The starting design is a 112-residue nanobody set against the ribosomal silencing factor RsfS from Spirochaetota. Every structure and every change in binding described here comes from computation, with nothing measured in the lab.

Target sequence: MKRAALALAEEISSHKGENTVLIDLTGKSSWTDYFLISTVNSLGHLKGMVRNVKERLAELGVELLQRHKRIGEDGWELIDCGFLVIHLMTKEMRDFYDLERLWFEGDVIFRE

Starting nanobody: EVQLVESGGGLVQAGGSLRLSCVASGITGRLLAMAWYRQPPGNERDWVATILYERLKYADSVKGRFTVSRDNAKNTLYLQMNSLEPEDTATYYCWDRITKIWGQGTLVTVSS

This is the structural model for those sequences.
């Protein structure tokens, strides 16, 4: 589980996700074990990143809890794998929701 | 198959209250990221509120009057609307960010 989460953080960072942060919430949250967030710079970057992430998840044998029908147009995509939740957001959306403050008790295990 | 069904809409006088419900079926998740939108007559659909993990965000026009909540055991999202104004008249929709599914809507009419 942790290795898969780290692999996804590396994948996102290598495709120019900015301020990519992976937080280990194991034993500290009822929602998920790993929280991954990264900033994308456009809707086009978001769409490409979602494709890259889904392909990487498939390579790792990680299943989605719910299927995505289409990518949202508001600059925020949430990919839920159960043990891992991935947020790909424009800076505007990331600043507005300020999600990292929810997880101040988690352990940051990746930051680039 | 994912479905969202809103209920609780109706006619209410200004200053009154209503509670809207959105029952989700076919969702294997836990209502992790849900939102309410509304569409006033003849206008575009506007964001009202988001519930995301334990984070709550509201449009400025409804802050202090509307409260979003969820009951995961019942797969139900709620919108408590207090101090209703004629400007709150709209069809209210729930929306699931992960699946991108919309409900069919429930009409709220606030008379002066």
């Amino acid at each position: 589980m942790k290795r898969a989460a780290l692999a996804l953080a590396e994948e996102i960072s290598s495709h120019k996700g900015e301020n990519t942060v992976l937080i280990d919430l194991t034993g500290k949250s009822s929602w998920t074990d790993y929280f991954l967030i990264s900033t994308v710079n456009s809707l086009g970057h978001l769409k490409g990143m979602v494709r890259n992430v889904k392909e990487r998840l498939a390579e790792l044998g990680v299943e989605l809890l719910q299927r995505h029908k289409r990518i949202g147009e508001d600059g925020w995509e949430l990919i839920d794998c159960g043990f891992l939740v991935i947020h790909l957001m424009t800076k505007e959306m990331r600043d507005f929701y300020d999600l990292e403050r929810l997880w101040f008790e988690g352990d940051v295990i990746f930051r680039e | 198959e994912v479905q969202l069904v809103e209920s609780g809409g109706g006619l209410v006088q200004a200053g009154g209250s209503l509670r809207l419900s959105c029952v989700a079926s076919g969702i294997t998740g836990r209502l992790l990221a849900m939102a309410w939108y509304r569409q006033p007559p003849g206008n575009e659909r506007d964001w009202v509120a988001t519930i995301l993990y334990e984070r709550l965000k509201y449009a400025d026009s409804v802050k202090g009057r509307f409260t979003v909540s969820r009951d995961n055991a019942k797969n139900t999202l709620y919108l408590q609307m207090n101090s209703l104004e004629p400007e709150d008249t709209a069809t209210y929709y729930c929306w699931d960010r992960i699946t991108k599914i919309w409900g069919q809507g429930t009409l709220v009419t606030v008379s002066s």

Residues are numbered sequentially along each chain, without an antibody numbering scheme. The nanobody's CDR2 lies against the target's helical residues F96, Y97, L102 and W103, and reaches W31 and H87. CDR3 meets the strand carrying the target's W76, E77, L78 and D80, along with nearby loops. CDR1 touches the target's W31 and D80, while the binder's framework residues W47 and R70 rest on the target's F96 and W31, respectively.

Each candidate makes one mutation in the parent, meaning the best design so far, and is compared with it.

## Candidate 1: I98L

The binder's I98, in CDR3, packs against the target's Q66, L78 and D80. Think of I98L as a neutral mutation for predicted binding. Leucine touches the same residues, and the binder's L32 picks up a contact with the target's L78. Moving a branch on a nonpolar side chain seems to matter little here, and the parent stays.

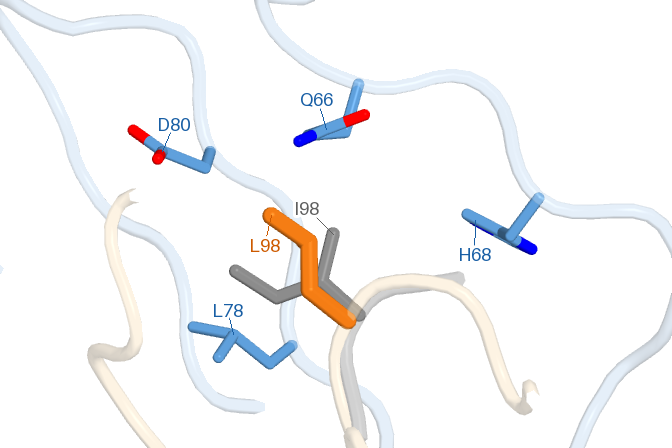
I98L near the target's Q66, H68, L78 and D80, with the old side chain in gray, the new one in orange and target residues in blue. Here and below, any dashes link polar atoms that lie close in one sampled model; only those that persist from model to model count as bonds in the text.

## Candidate 2: R97Q

In CDR3, R97 forms a salt bridge with the target's D74, hydrogen-bonds to the backbone of W76, and lies against W76 and L78. The predicted verdict on R97Q is an improved binder, and it becomes the parent.

Glutamine gives up the charge and the L78 contact, but hydrogen-bonds to D74 and keeps both interactions with W76. Elsewhere, the binder's L32 reaches the target's V85, A33 meets W76, and R55 bonds to the backbone of the target's D98. A shorter polar side chain may let the neighboring loops settle closer while still satisfying the same partners.

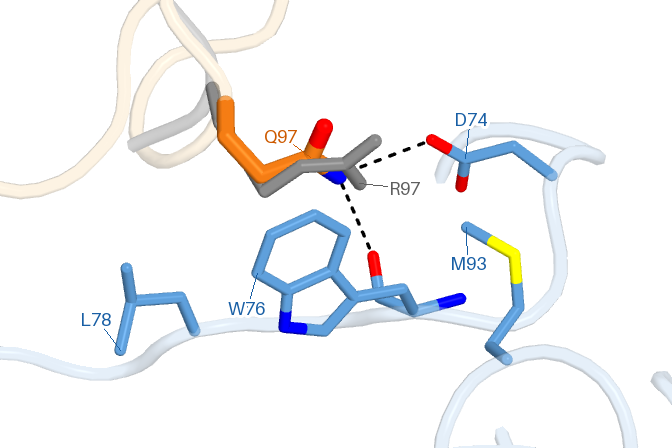
R97Q beside the target's D74, W76, L78 and M93.

## Candidate 3: Y53F

The binder's Y53, in CDR2, nestles among the target's W31, H87, L99, L102 and W103, and hydrogen-bonds to H87. The Y53F mutant is expected to bind less avidly than the parent, which is kept.

Phenylalanine holds on to W31 and W103 and touches V85, but loses H87, L99 and L102. The binder's L32 also slips off V85. Without its hydroxyl, the rigid ring may sit less well in this pocket.

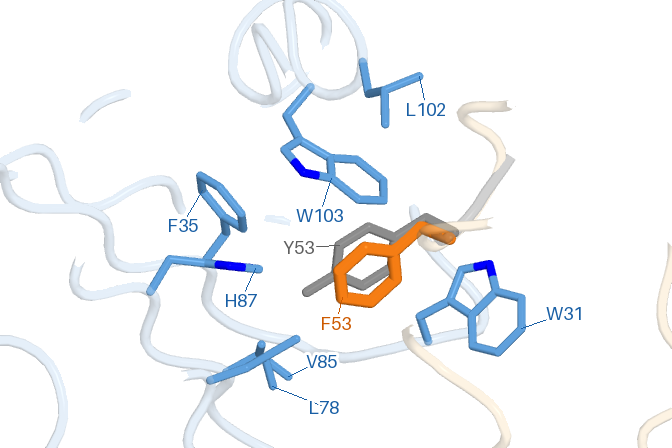
Y53F among the target's W31, F35, L78, V85, H87, L102 and W103.

## Candidate 4: Q97L

The parent's Q97 hydrogen-bonds to the target's D74 and the backbone of W76, and also packs against W76. Q97L comes out as a downgrade to predicted binding, so glutamine stays.

Leucine still touches W76, but its side chain cannot form either hydrogen bond. The binder's L32 and A33 lose contacts too, although Y53 gains the target's F35. The likely lesson is that this spot needs a hydrogen-bond donor as well as a reasonable fit.

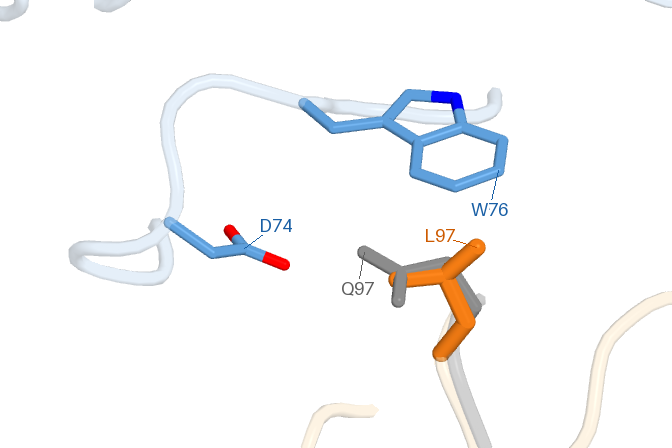
Q97L next to the target's D74 and W76.

## Candidate 5: I98L

I98L is now tried with Q97 next door, in a parent whose I98 contacts the target's Q66 and L78. The computed verdict is an equivalent binder. Leucine adds the target's D80 and the binder's L32 gains L78, while R55 loses its bond to the target's D98 backbone. These small shifts may cancel, and isoleucine remains.

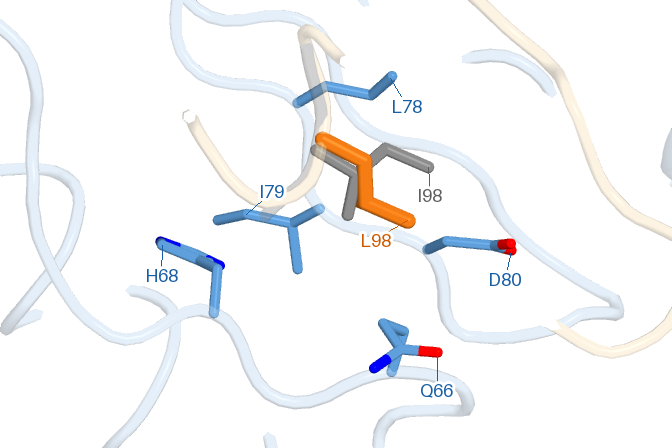
I98L with the target's Q66, H68, L78, I79 and D80.

## Candidate 6: T99S

The binder's T99, in CDR3, rests against the target's Q66. The T99S mutant is predicted to bind about as well as the parent. Serine, a methyl group smaller, only grazes the target's Q66 and K69, which suggests that threonine's packing contributes little. The parent is unchanged.

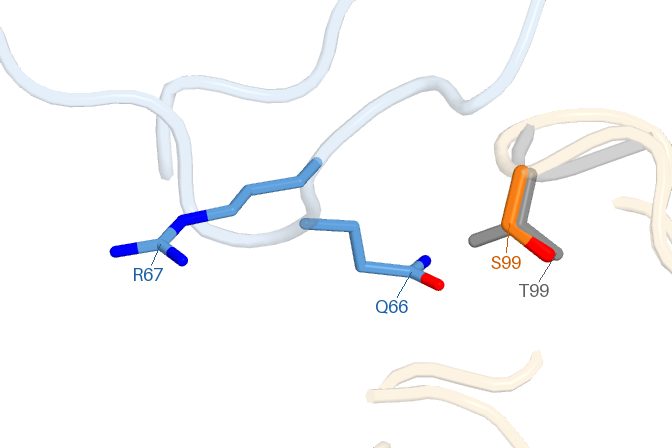
T99S near the target's Q66 and R67.

## Candidate 7: Y53M

Y53M replaces the CDR2 tyrosine that bonds to the target's H87 and packs among W31, L99, L102 and W103. In the model, this is a neutral mutation for binding, and tyrosine is retained.

Methionine touches the target's W31, T32 and W103. The binder's A33, L52 and E54 each lose an interaction, but T28 and G29 in CDR1 form new hydrogen bonds with the target's L65–Q66 loop. Those bonds, or methionine's flexibility, may provide compensation that phenylalanine lacked. The H87 hydrogen bond therefore does not appear indispensable.

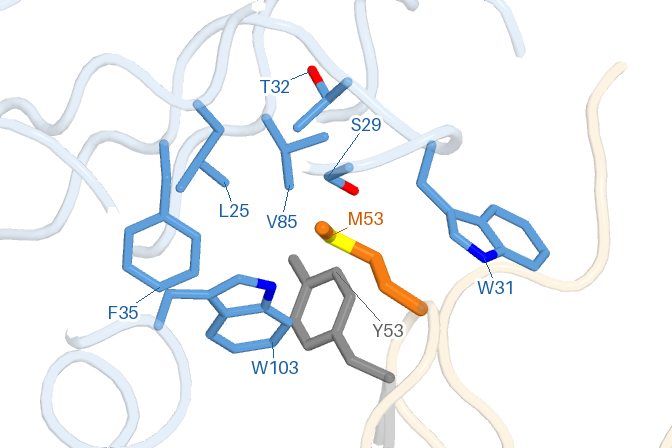
Y53M among the target's L25, S29, W31, T32, F35, V85 and W103.

## Candidate 8: L52V

In CDR2, L52 sits against the target's W76, Y97 and L99. For L52V, the predicted verdict is an improved binder. It becomes the new parent, with R97Q carried along.

Valine keeps W76 and L99 and lets go of Y97. Around it, the binder's Y53 gains the target's F35, R55 gains L99, and L32 trades D80 for L78. A smaller, beta-branched residue plausibly lets CDR2 seat more snugly on this hydrophobic surface.

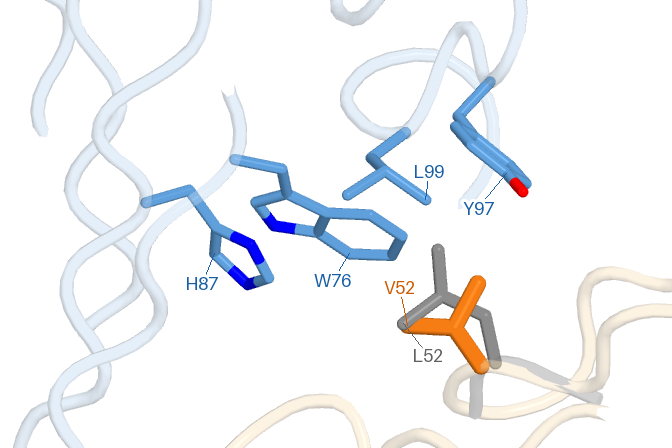
L52V beside the target's W76, H87, Y97 and L99.

## Candidate 9: L31V

The binder's L31, in CDR1, only brushes the target's W31. The L31V mutant is expected to match the parent in binding. Valine is just as peripheral, which probably explains the result. The binder's T28 gains hydrogen bonds to the target's L65 and Q66, with no evident benefit, and the mutation is left behind.

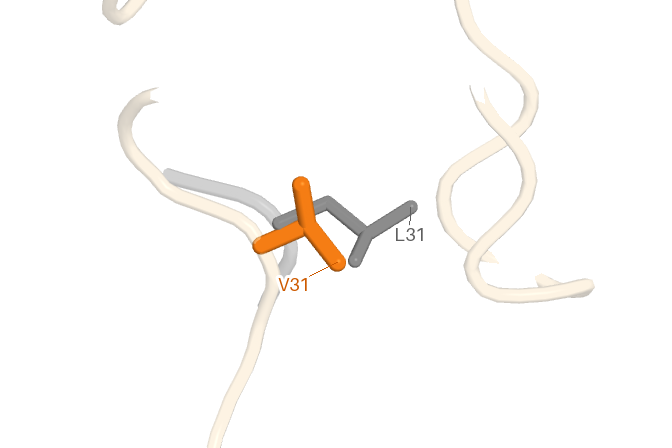
L31V, with no target residue close enough to be drawn.

## Candidate 10: I101D

I101, in the binder's CDR3, has no lasting contact with the target. Think of I101D as making no real difference to predicted binding. Aspartate does form a salt bridge with the target's R70, but an exposed ion pair often earns little more than it costs to displace water. That may be the case here, and the parent stands.

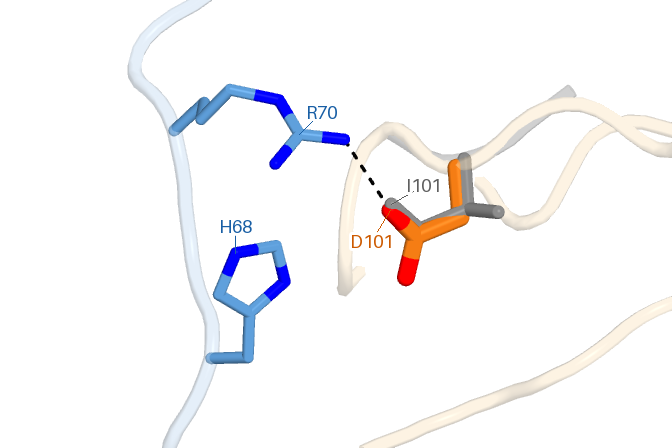
I101D near the target's H68 and R70.

## Candidate 11: T99N

T99N changes the CDR3 threonine that leans on the target's Q66. The modelled verdict is an equivalent binder, so threonine stays. Asparagine hydrogen-bonds to the backbone of the target's R67, and the binder's Q97 reaches L78. Against that, the binder's L32 and K100 lose packing, and R55 comes close to the target's like-charged R101. Gains and losses seem to balance.

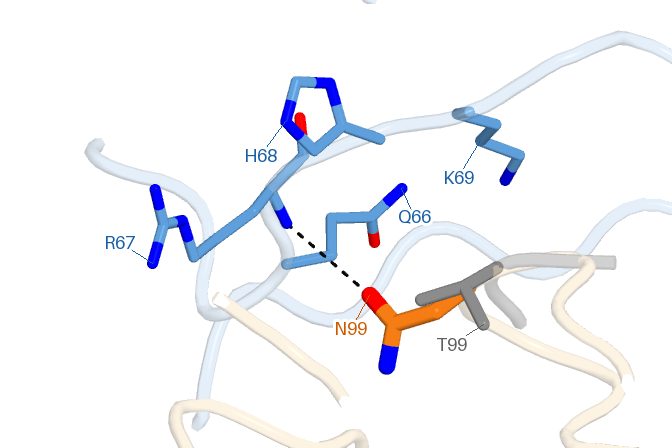
T99N alongside the target's Q66, R67, H68 and K69.

## Candidate 12: I98F

In the current parent, I98 packs only against the target's L78. The I98F mutant should, by prediction, bind much as the parent does. The ring spreads across the target's Q66, H68, L78, I79 and D80, while the binder's L32 loses L78. Much of the added surface is polar, so a larger hydrophobe may gain little from it. Isoleucine is kept.

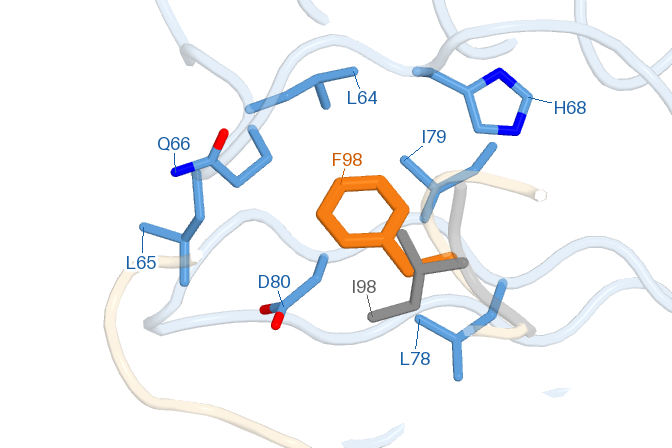
I98F against the target's L64, L65, Q66, H68, L78, I79 and D80.

## Candidate 13: R55Q

The binder's R55, in CDR2, hydrogen-bonds to the backbone of the target's Y97 and lies along L99 and L102. R55Q is computed to be neutral for binding and is not adopted. Glutamine preserves the backbone bond and the L102 contact, suggesting that a donor with enough reach serves here even without a charge.

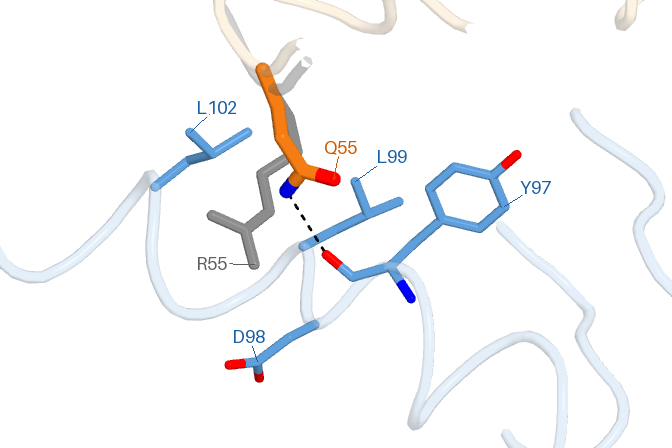
R55Q near the target's Y97, D98, L99 and L102.

## Candidate 14: E54Q

E54, also in CDR2, hydrogen-bonds to the target's W31. The predicted verdict on E54Q is an equivalent binder. Glutamine drops that bond and rests on the target's L102 and W103, apparently an even trade. The parent carries on.

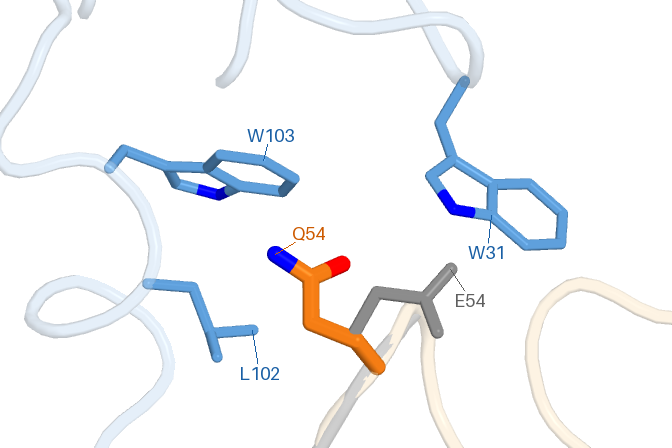
E54Q with the target's W31, L102 and W103.

## Candidate 15: G26A

The binder's G26, in CDR1, makes no persistent contact with the target. The G26A mutant is expected to bind on a par with the parent, which stays. Alanine is likewise out of reach, the probable reason for the tie. The binder's L32 loses the target's L78 and R55 nears the target's R101, without a clear effect.

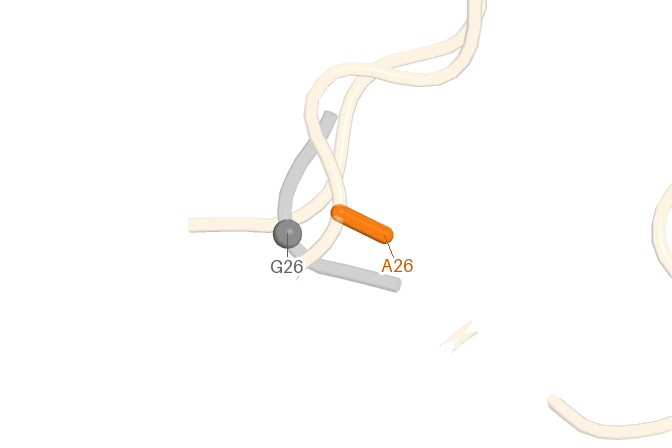
G26A, with no target residue near enough to show.

## Candidate 16: R30K

In CDR1, R30 forms a salt bridge with the target's D80, bonds to the backbone of W31 and touches L65. R30K is a neutral mutation as far as predicted binding goes, and arginine remains.

Lysine loses the salt bridge, bonds to the target's S30 backbone and packs against W31. The binder's T28 picks up the target's L65 and Q66, while L32 loses L78. CDR1 seems to have more than one workable way to hold this edge.

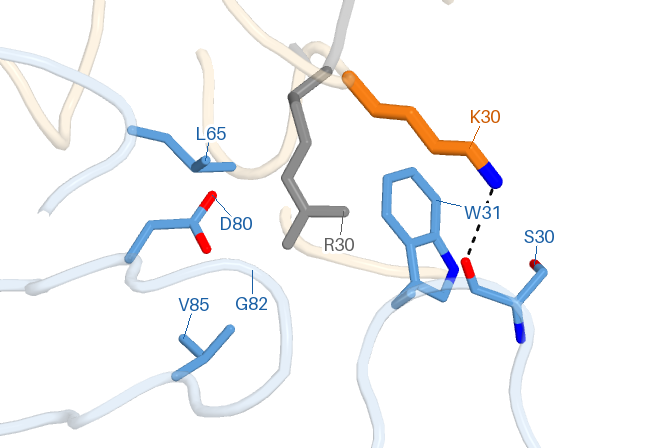
R30K among the target's S30, W31, L65, D80, G82 and V85.

## What this target wants

The best design overall is L52V+R97Q. It is predicted to bind far better than the start, and its modelled interface is a confident one.

Final nanobody: EVQLVESGGGLVQAGGSLRLSCVASGITGRLLAMAWYRQPPGNERDWVATIVYERLKYADSVKGRFTVSRDNAKNTLYLQMNSLEPEDTATYYCWDQITKIWGQGTLVTVSS

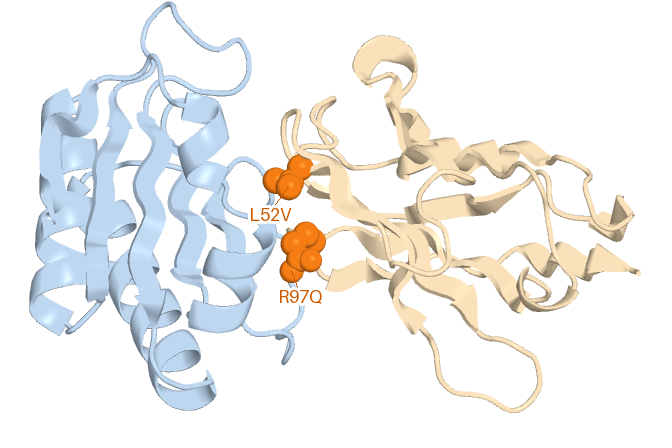
The final complex, with the target in pale blue, the binder in pale orange and the side chains that differ from the start as orange spheres.

The predictions favor close packing by CDR2 on the target's aromatic and leucine-rich surface. Binder position 52 prefers compact valine to leucine against the target's W76 and L99. Position 53 suits tyrosine, which spans the target's W31, H87 and W103, and it tolerates methionine. In CDR3, position 97 does best with glutamine, a neutral donor to the target's D74 and W76 backbone.

The final model also has the binder's W47, T50 and K57 holding the target's F96 and Y97, L32 on W31, L78 and V85, and K100 paired with D74 and E77. These positions were never varied, so their preferences are untested.

The substitutions to avoid are phenylalanine at binder position 53 and leucine at 97. Conservative changes at 30, 31, 54, 55 and 99 make little predicted difference, and neither extra bulk at 98 nor a salt bridge from 101 helps. Both computed gains come from shortening a side chain already in the interface while keeping its polar or nonpolar character.